# Mutating a minibinder against an HRDC domain-containing protein

The target was an HRDC domain-containing protein from Desulfobacteraceae.

Target sequence: MKYKIFTYPVPPPESPEDLNGFLSSTRVVSVQSHFVVKKEIPYLIFIVEYLDSNKAKNQAAPKIDYREKLSEDDFIIFSQLRDLRKSLAEKEGVPVYAIFTNAQLAKIVEKRIENKQGLLSIQGVGESKVKKYGNTFIALCREIFSGLADTHKNETIQ

Starting binder sequence: GPEQLIKNAFAHWLLVHWGGDERAAEQLRQILARMAEAYRRGDLRAMRREARRSERVLRQFLRNQ

The predicted pose of the binder on its target:
Amino acid sequence: MKYKIFTYPVPPPESPEDLNGFLSSTRVVSVQSHFVVKKEIPYLIFIVEYLDSNKAKNQAAPKIDYREKLSEDDFIIFSQLRDLRKSLAEKEGVPVYAIFTNAQLAKIVEKRIENKQGLLSIQGVGESKVKKYGNTFIALCREIFSGLADTHKNETIQ
Amino acid sequence: GPEQLIKNAFAHWLLVHWGGDERAAEQLRQILARMAEAYRRGDLRAMRREARRSERVLRQFLRNQ
Repeated sequence: MKYKIFTYPVPPPESPEDLNGFLSSTRVVSVQSHFVVKKEIPYLIFIVEYLDSNKAKNQAAPKIDYREKLSEDDFIIFSQLRDLRKSLAEKEGVPVYAIFTNAQLAKIVEKRIENKQGLLSIQGVGESKVKKYGNTFIALCREIFSGLADTHKNETIQ
Repeated sequence: GPEQLIKNAFAHWLLVHWGGDERAAEQLRQILARMAEAYRRGDLRAMRREARRSERVLRQFLRNQ
């Protein structure tokens, strides 16, 4: 596994061609974003986990290239969902695929899923996963896809 | 939190750049500038207003695609 870091002040000064170009041209495993303030300036730091092309080929790593299956626009959204999955997996001490697989996350993005019924339509996603993680993922999806998901709402854990 | 509002608007900026919409991208950059200023002064109402503007820009971009 290799990591590459991209840092942008807010507001960004110019187009994100380096980040978008890197995401388009590499086998990305995950993208984490971090918000940092330094000297009163907010920054976004992107940590991109990616496969070494030689190791990935020689190690018979998973062959699914989600850049080819997803539009370029959808890839950034997919990366945000992977960031949320990783945070939940760390909190619960489980592997990320125990929450949702990459294929299941890709389906969420392709279908613009933003409700529990939509999650249940995904192969391998049953009621227990939706009950456990559904509200958290739906909240993020609604915020990204459909508009102002305001900060007022409280989430029910069960 | 207010940091998530900036993250969301930034993601919209990345997406419209990927889509090649230079006008939407500049609108979102200006939104991000105003959000950064509002964040520094603790003005959550201004941040939420700009977040709503970013959602409108994204919806217009998606409708035009």

All structures and binding changes described here were computational predictions, not laboratory measurements.

## E55D and L58A

With E55D and L58A, predicted binding was essentially unchanged. Both positions lay in binder helix 3, and neither held a steady target contact before or after, although the pose shifted. The starting design remained the parent, the best design so far, on which each candidate was built.

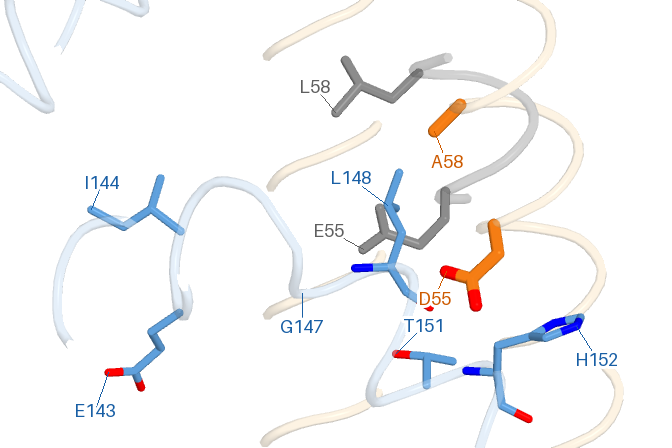
E55D and L58A near target I144, L148 and H152, with old side chains gray, new ones orange and target residues blue. Here and below, any dashes link polar atoms that lie close in one sampled model; the text counts only contacts that most of the models share.

## F10Y and R52W

The candidate carrying F10Y and R52W underperformed in silico and was dropped. Binder F10, in helix 1, had packed against target Y8, V10, P12, L44 and F46, while binder R52 in helix 3 had no stable partner. The candidate could not be placed reliably, but tyrosine's hydroxyl may have suited this largely nonpolar patch poorly.

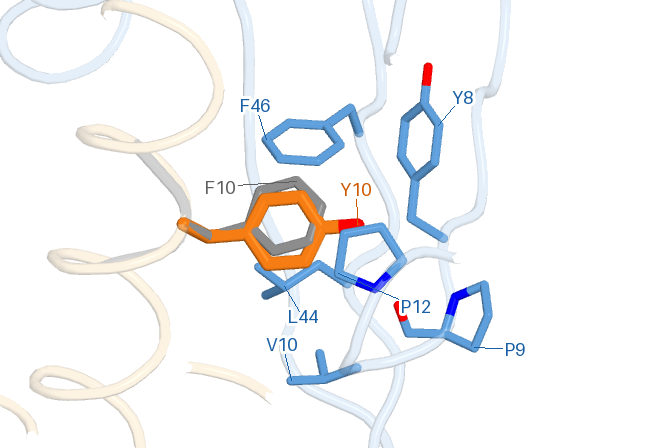
F10Y superimposed beside target Y8, V10, P12, L44 and F46.

## F10S and R29F

F10S together with R29F was predicted to weaken binding greatly. Serine removed the binder's ring from that same patch, and phenylalanine replaced a helix 2 arginine that had rested on target P12. No dependable pose emerged, though lost hydrophobic packing at binder position 10 was a plausible cause.

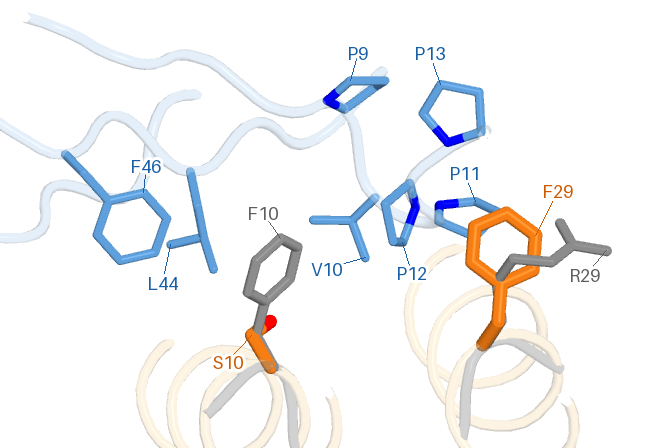
F10S and R29F superimposed beside target P12, L44 and F46.

## F10K and A11R

After F10K and A11R, predicted binding was sharply reduced, again without a trustworthy pose. Binder A11 had made no steady contact. Burying a charged lysine among the nonpolar partners of binder F10 would be costly, although the added arginine could also have contributed.

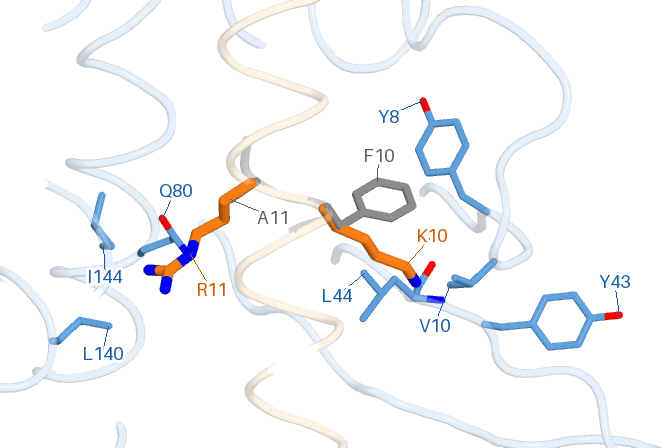
F10K and A11R superimposed near target Y8, V10 and L44.

## K7N and W13S

K7N with W13S underperformed badly in silico. In helix 1, binder K7 had hydrogen-bonded to the backbone of target S33 and packed on L44, while binder W13 had covered target loop residues P12, E14, S15 and P16. Shortening both side chains probably sacrificed reach and buried surface, but the pose was too uncertain to tell.

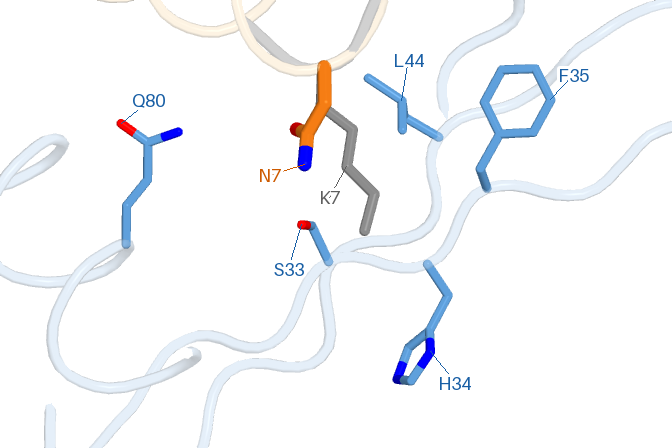
K7N superimposed beside target S33, H34, F35 and L44.

## A33H and R59H

A33H and R59H left predicted binding about the same. Histidine at binder position 33, in helix 2, touched target P11 as alanine had, and binder position 59 remained without a steady partner. In a shifted pose, binder H17 gained a hydrogen bond to the target E14 backbone, while binder W13 and L32 lost packing on target E14 and P11, respectively. The parent was retained.

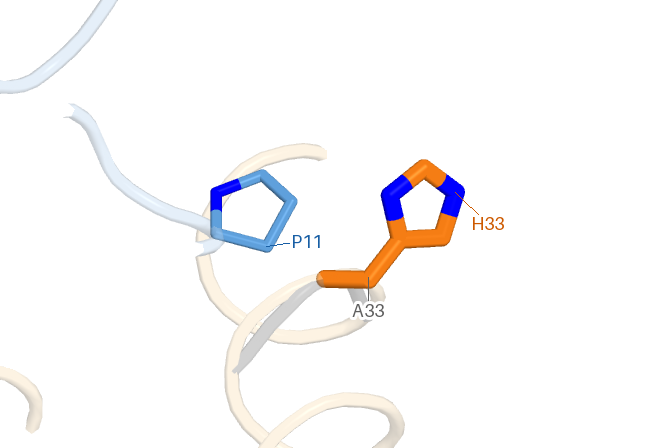
A33H beside target P11.

## L15Q and H17S

L15Q combined with H17S was predicted to strengthen binding greatly. Binder L15, in helix 1, had lacked a steady contact, whereas glutamine packed on target P95 and V96 and hydrogen-bonded to the V96 backbone. Serine at binder position 17 kept histidine's contact with target P16 but lost that with S15.

The pose shifted, and binder Q4 gained hydrogen bonds to the backbones of target E90 and K91. Helix 1 thus engaged an additional region of the target, a likely source of the gain, though neither mutation was tested alone. This candidate became the parent.

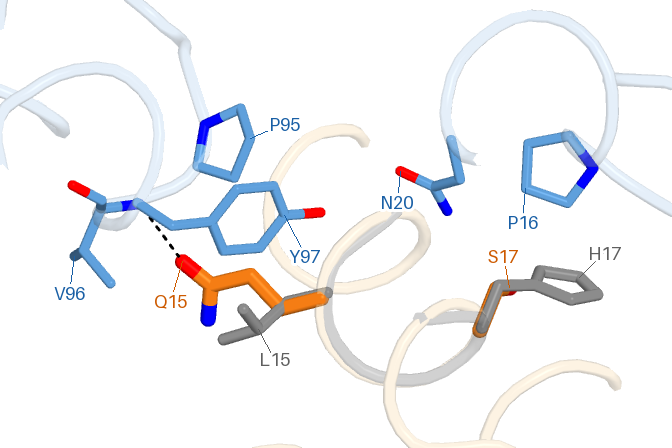
L15Q and H17S with target P16, N20, P95, V96 and Y97.

## R29K and R40K

For R29K and R40K, both in helix 2, predicted binding was effectively unchanged. Binder K29 kept arginine's packing on target P12 and added packing and a hydrogen bond at the P13 backbone, while binder position 40 still only grazed the target around E40. These charge-preserving swaps were not kept, and they showed that an extra hydrogen bond need not bring a gain.

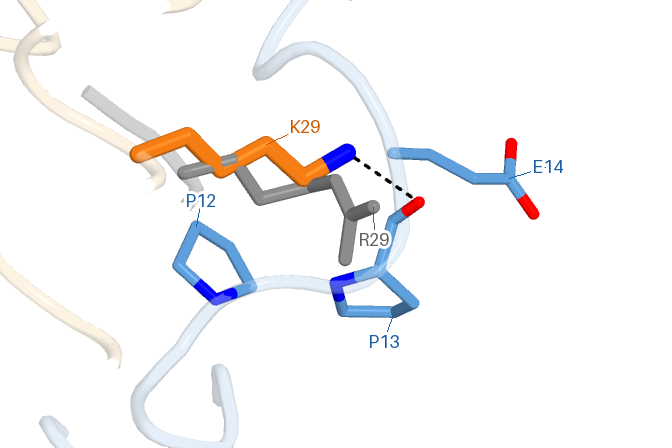
R29K beside target P12, P13 and E14.

## W13Y and L14A

The W13Y and L14A candidate outperformed its parent in silico. Like tryptophan, binder Y13 packed on target P12, S15 and P16, but it also hydrogen-bonded to the backbones of E14 and S15. Binder L14 had packed on target P16, L19, F46 and P95; alanine gave up these contacts and a hydrogen bond to Y97, keeping only a bond from its own backbone to target N20.

Binder F10 now reached target P16 while leaving V10, and binder S17 hydrogen-bonded to target S15. Smaller side chains may have let helix 1 settle against the loop. Both mutations entered the new parent.

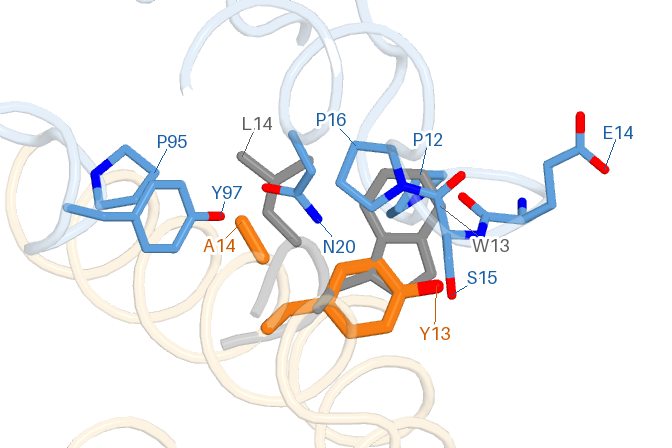
W13Y and L14A with target P12, E14, S15, P16, N20 and P95.

## L32M and A36W

L32M and A36W made no appreciable difference to predicted binding. In helix 2, binder M32 added target P12 to leucine's contacts with V10 and P11, and binder W36 traded target V10 for F35 and V37 while keeping P42. Losses elsewhere, including the hydrogen bond from binder S17 to target S15, may have offset the added packing. The parent stayed.

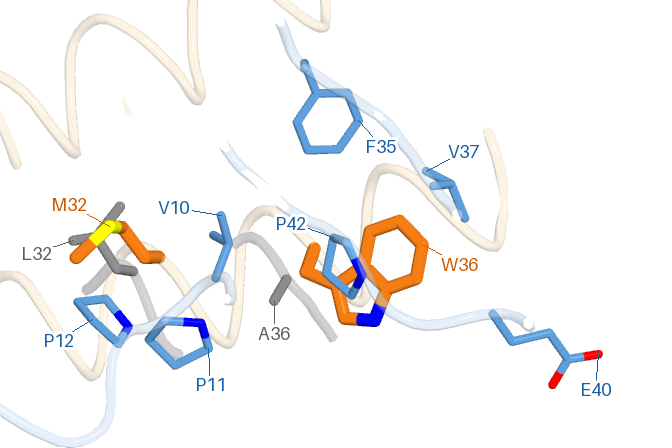
L32M and A36W with target V10, P11, P12, F35, V37 and P42.

## A11Y and H12F

With A11Y and H12F, predicted binding was reduced. Binder A11 had come to rest on target V94, but tyrosine instead packed on F46 and hydrogen-bonded to S33 in a shifted pose. Binder F12 lost histidine's marginal contact with target E90. The large ring at position 11 may have displaced helix 1.

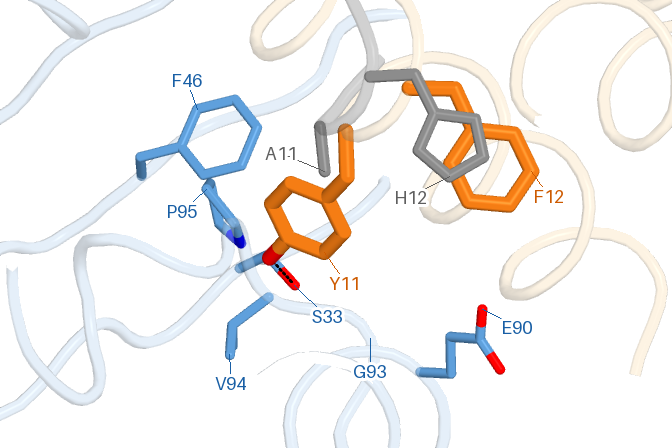
A11Y and H12F near target S33, F46, E90 and V94.

## A14Q and L62I

A14Q plus L62I was predicted to weaken binding substantially. Binder Q14 kept its backbone bond to target N20, added another hydrogen bond there and packed on L19, while binder I62 in helix 3 lost leucine's slight contact with target R82. The pose moved, and the contacts alone did not explain so large a decline.

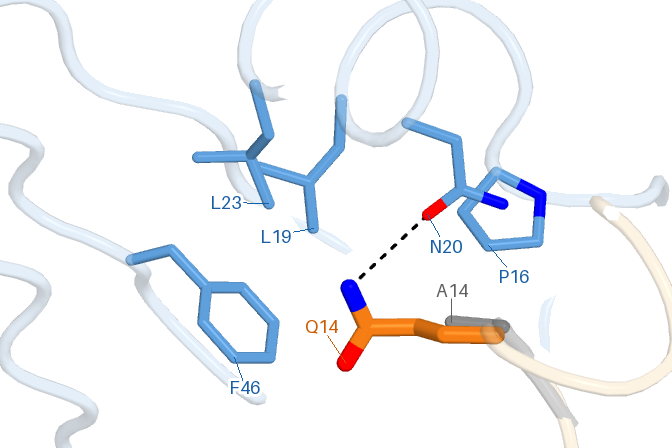
A14Q beside target P16, L19, N20 and F46.

## A11Y and A36W

Pairing A11Y with A36W gave a candidate that underperformed severely in silico. Binder Y11 again left target V94 for F46, binder W36 lay on target F35, V37 and P42, and binder I6 lost target V10. Because A36W had been tolerated alongside L32M, the tyrosine was the likelier culprit.

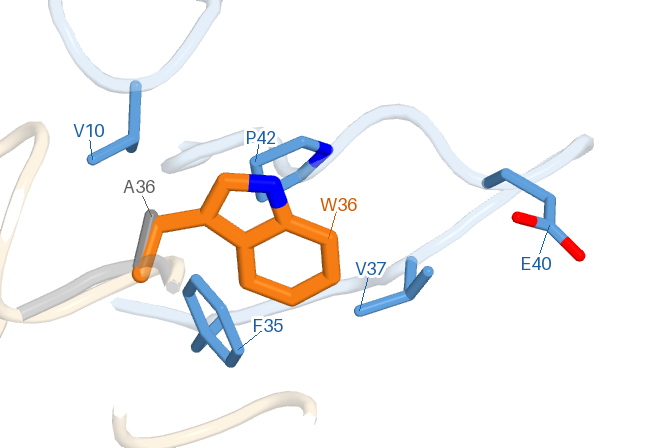
A36W beside target V10, F35, V37 and P42.

## F10M and L58Q

F10M and L58Q reduced predicted binding. Binder M10 touched the same target residues as phenylalanine (Y8, P12, P16, L44 and F46), and binder Q58 remained peripheral, near target K86. Binder Y13 lost its bond to the target E14 backbone. A flexible chain probably filled this aromatic-lined site less well than a rigid ring.

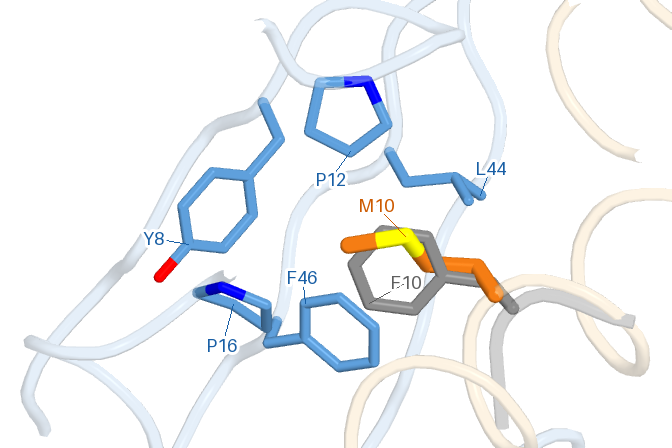
F10M among target Y8, P12, P16, L44 and F46.

## K7E and A11V

Under K7E and A11V, predicted binding fell steeply. Binder K7 had packed on target S33 and H34 and bonded to the S33 backbone. Glutamate bonded to S33 and touched L44, but could not donate a hydrogen bond to a backbone carbonyl as lysine could. Binder V11 lost alanine's contact with target V94, so either mutation may have been responsible.

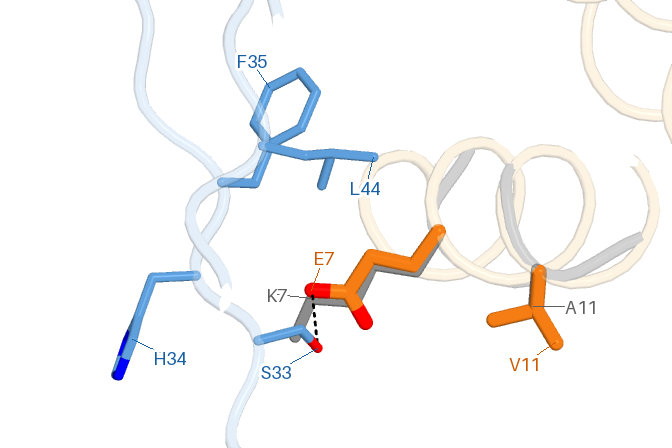
K7E and A11V near target S33, H34, F35 and L44.

## A11L and Y13W

A11L with Y13W underperformed the parent in silico. Binder L11 touched target F46, G93, V94 and P95, and binder H12 gained a hydrogen bond to target E90. However, binder W13 lacked tyrosine's bonds to the target E14 and S15 backbones, and binder F10 and S17 lost target P16 and S15, respectively. Broader packing apparently did not compensate for a looser fit against the loop.

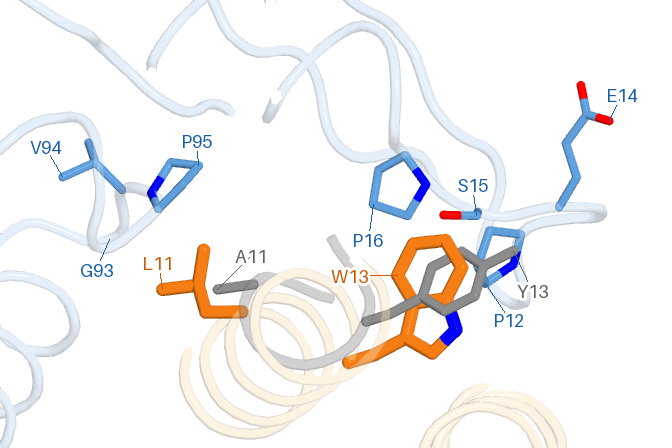
A11L and Y13W with target P12, E14, S15, P16, V94 and P95.

## A33V and L62V

A33V and L62V were predicted to weaken binding. Binder position 33 still packed on target P11, and position 62 still brushed target R82. Binder Y13 lost its bond to the target E14 backbone, and binder L32 slid from target V10 toward P12. Since histidine had been tolerated at position 33, size alone seemed an unlikely cause; valine's low helix propensity may have mattered.

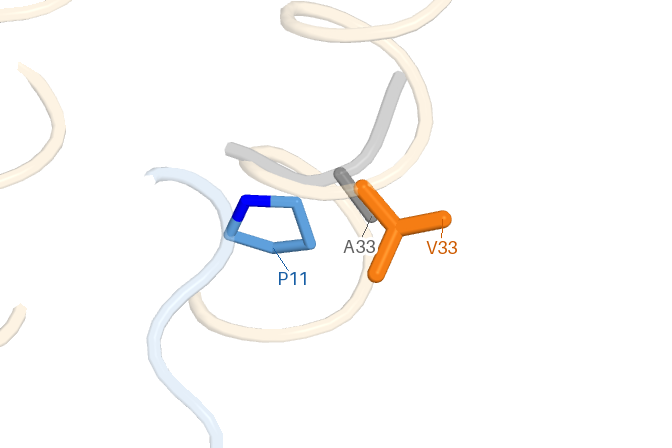
A33V beside target P11.

## A14P and S17D

Following A14P and S17D, predicted binding was greatly reduced, and no reliable pose was found. Binder A14 and S17 had hydrogen-bonded to target N20 and S15, respectively. Proline, lacking a backbone NH, may have distorted helix 1, while aspartate added charge where a neutral serine had sat.

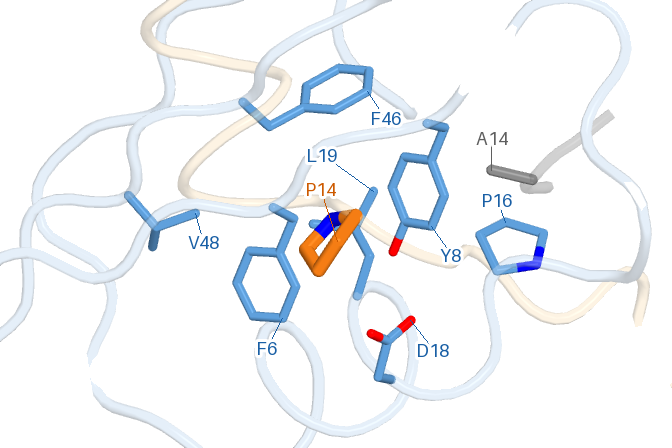
A14P superimposed near target Y8, P16, L19 and F46.

## Q15H and L32V

The Q15H and L32V candidate underperformed by a wide margin in silico. Binder Q15 had packed on target P95, V96 and Y97 and bonded to the V96 backbone, whereas histidine only skimmed V96. Binder V32 kept target P11 but lost V10. Hydrogen bonds from binder Y13 and S17 to target E14 and S15 also disappeared, suggesting that both sides of the interface had loosened.

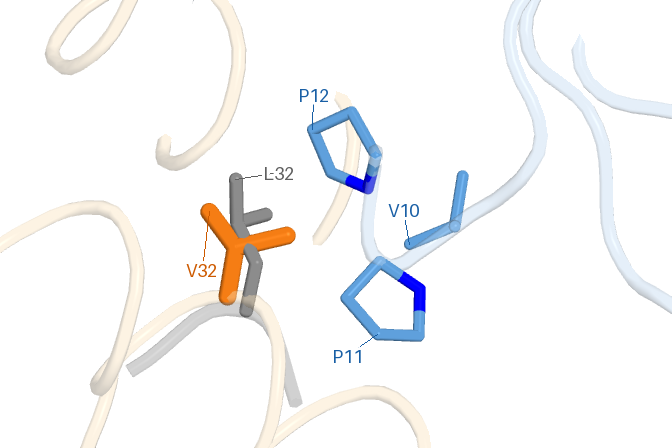
L32V beside target V10, P11 and P12.

## What the predictions favored

The best design carried W13Y, L14A, L15Q and H17S. It far outperformed the starting binder in silico, and its interface was modelled with confidence.

Final binder sequence: GPEQLIKNAFAHYAQVSWGGDERAAEQLRQILARMAEAYRRGDLRAMRREARRSERVLRQFLRNQ

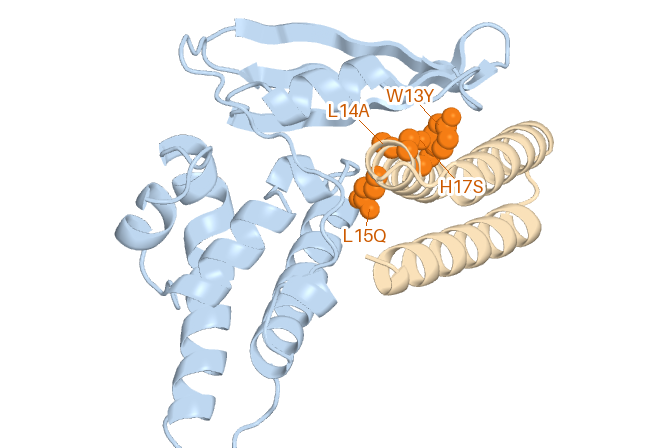
The final complex, with the target pale blue, the binder pale orange and side chains that differ from the start as orange spheres.

Binder helix 1 carried most of the interface. The predictions favored phenylalanine at position 10 against target Y8, P12, P16, L44 and F46, and tyrosine at 13 to combine ring packing with hydrogen bonds to the target E14 and S15 backbones. They also favored glutamine at 15 for the target V96 backbone, lysine at 7 for the S33 backbone, and small residues around them: alanine at 11 and 14 and serine at 17. These preferences were inferred from paired mutations.

Binder helix 2 supplied nonpolar support, with leucine or methionine at 32 against target V10 and P11. Binder W18 against target Y97, Y39 against target F35 and V37, and the salt bridge from binder E55 to target K86 also featured in the final model, but their contributions were not isolated.

The predictions argued against replacing binder F10 or K7, enlarging A11, putting proline or glutamine at 14, histidine at 15 or aspartate at 17, and using valine at 32 or 33. Overall, they favored a snugly seated helix bonded to the target's exposed backbone over simply adding bulk.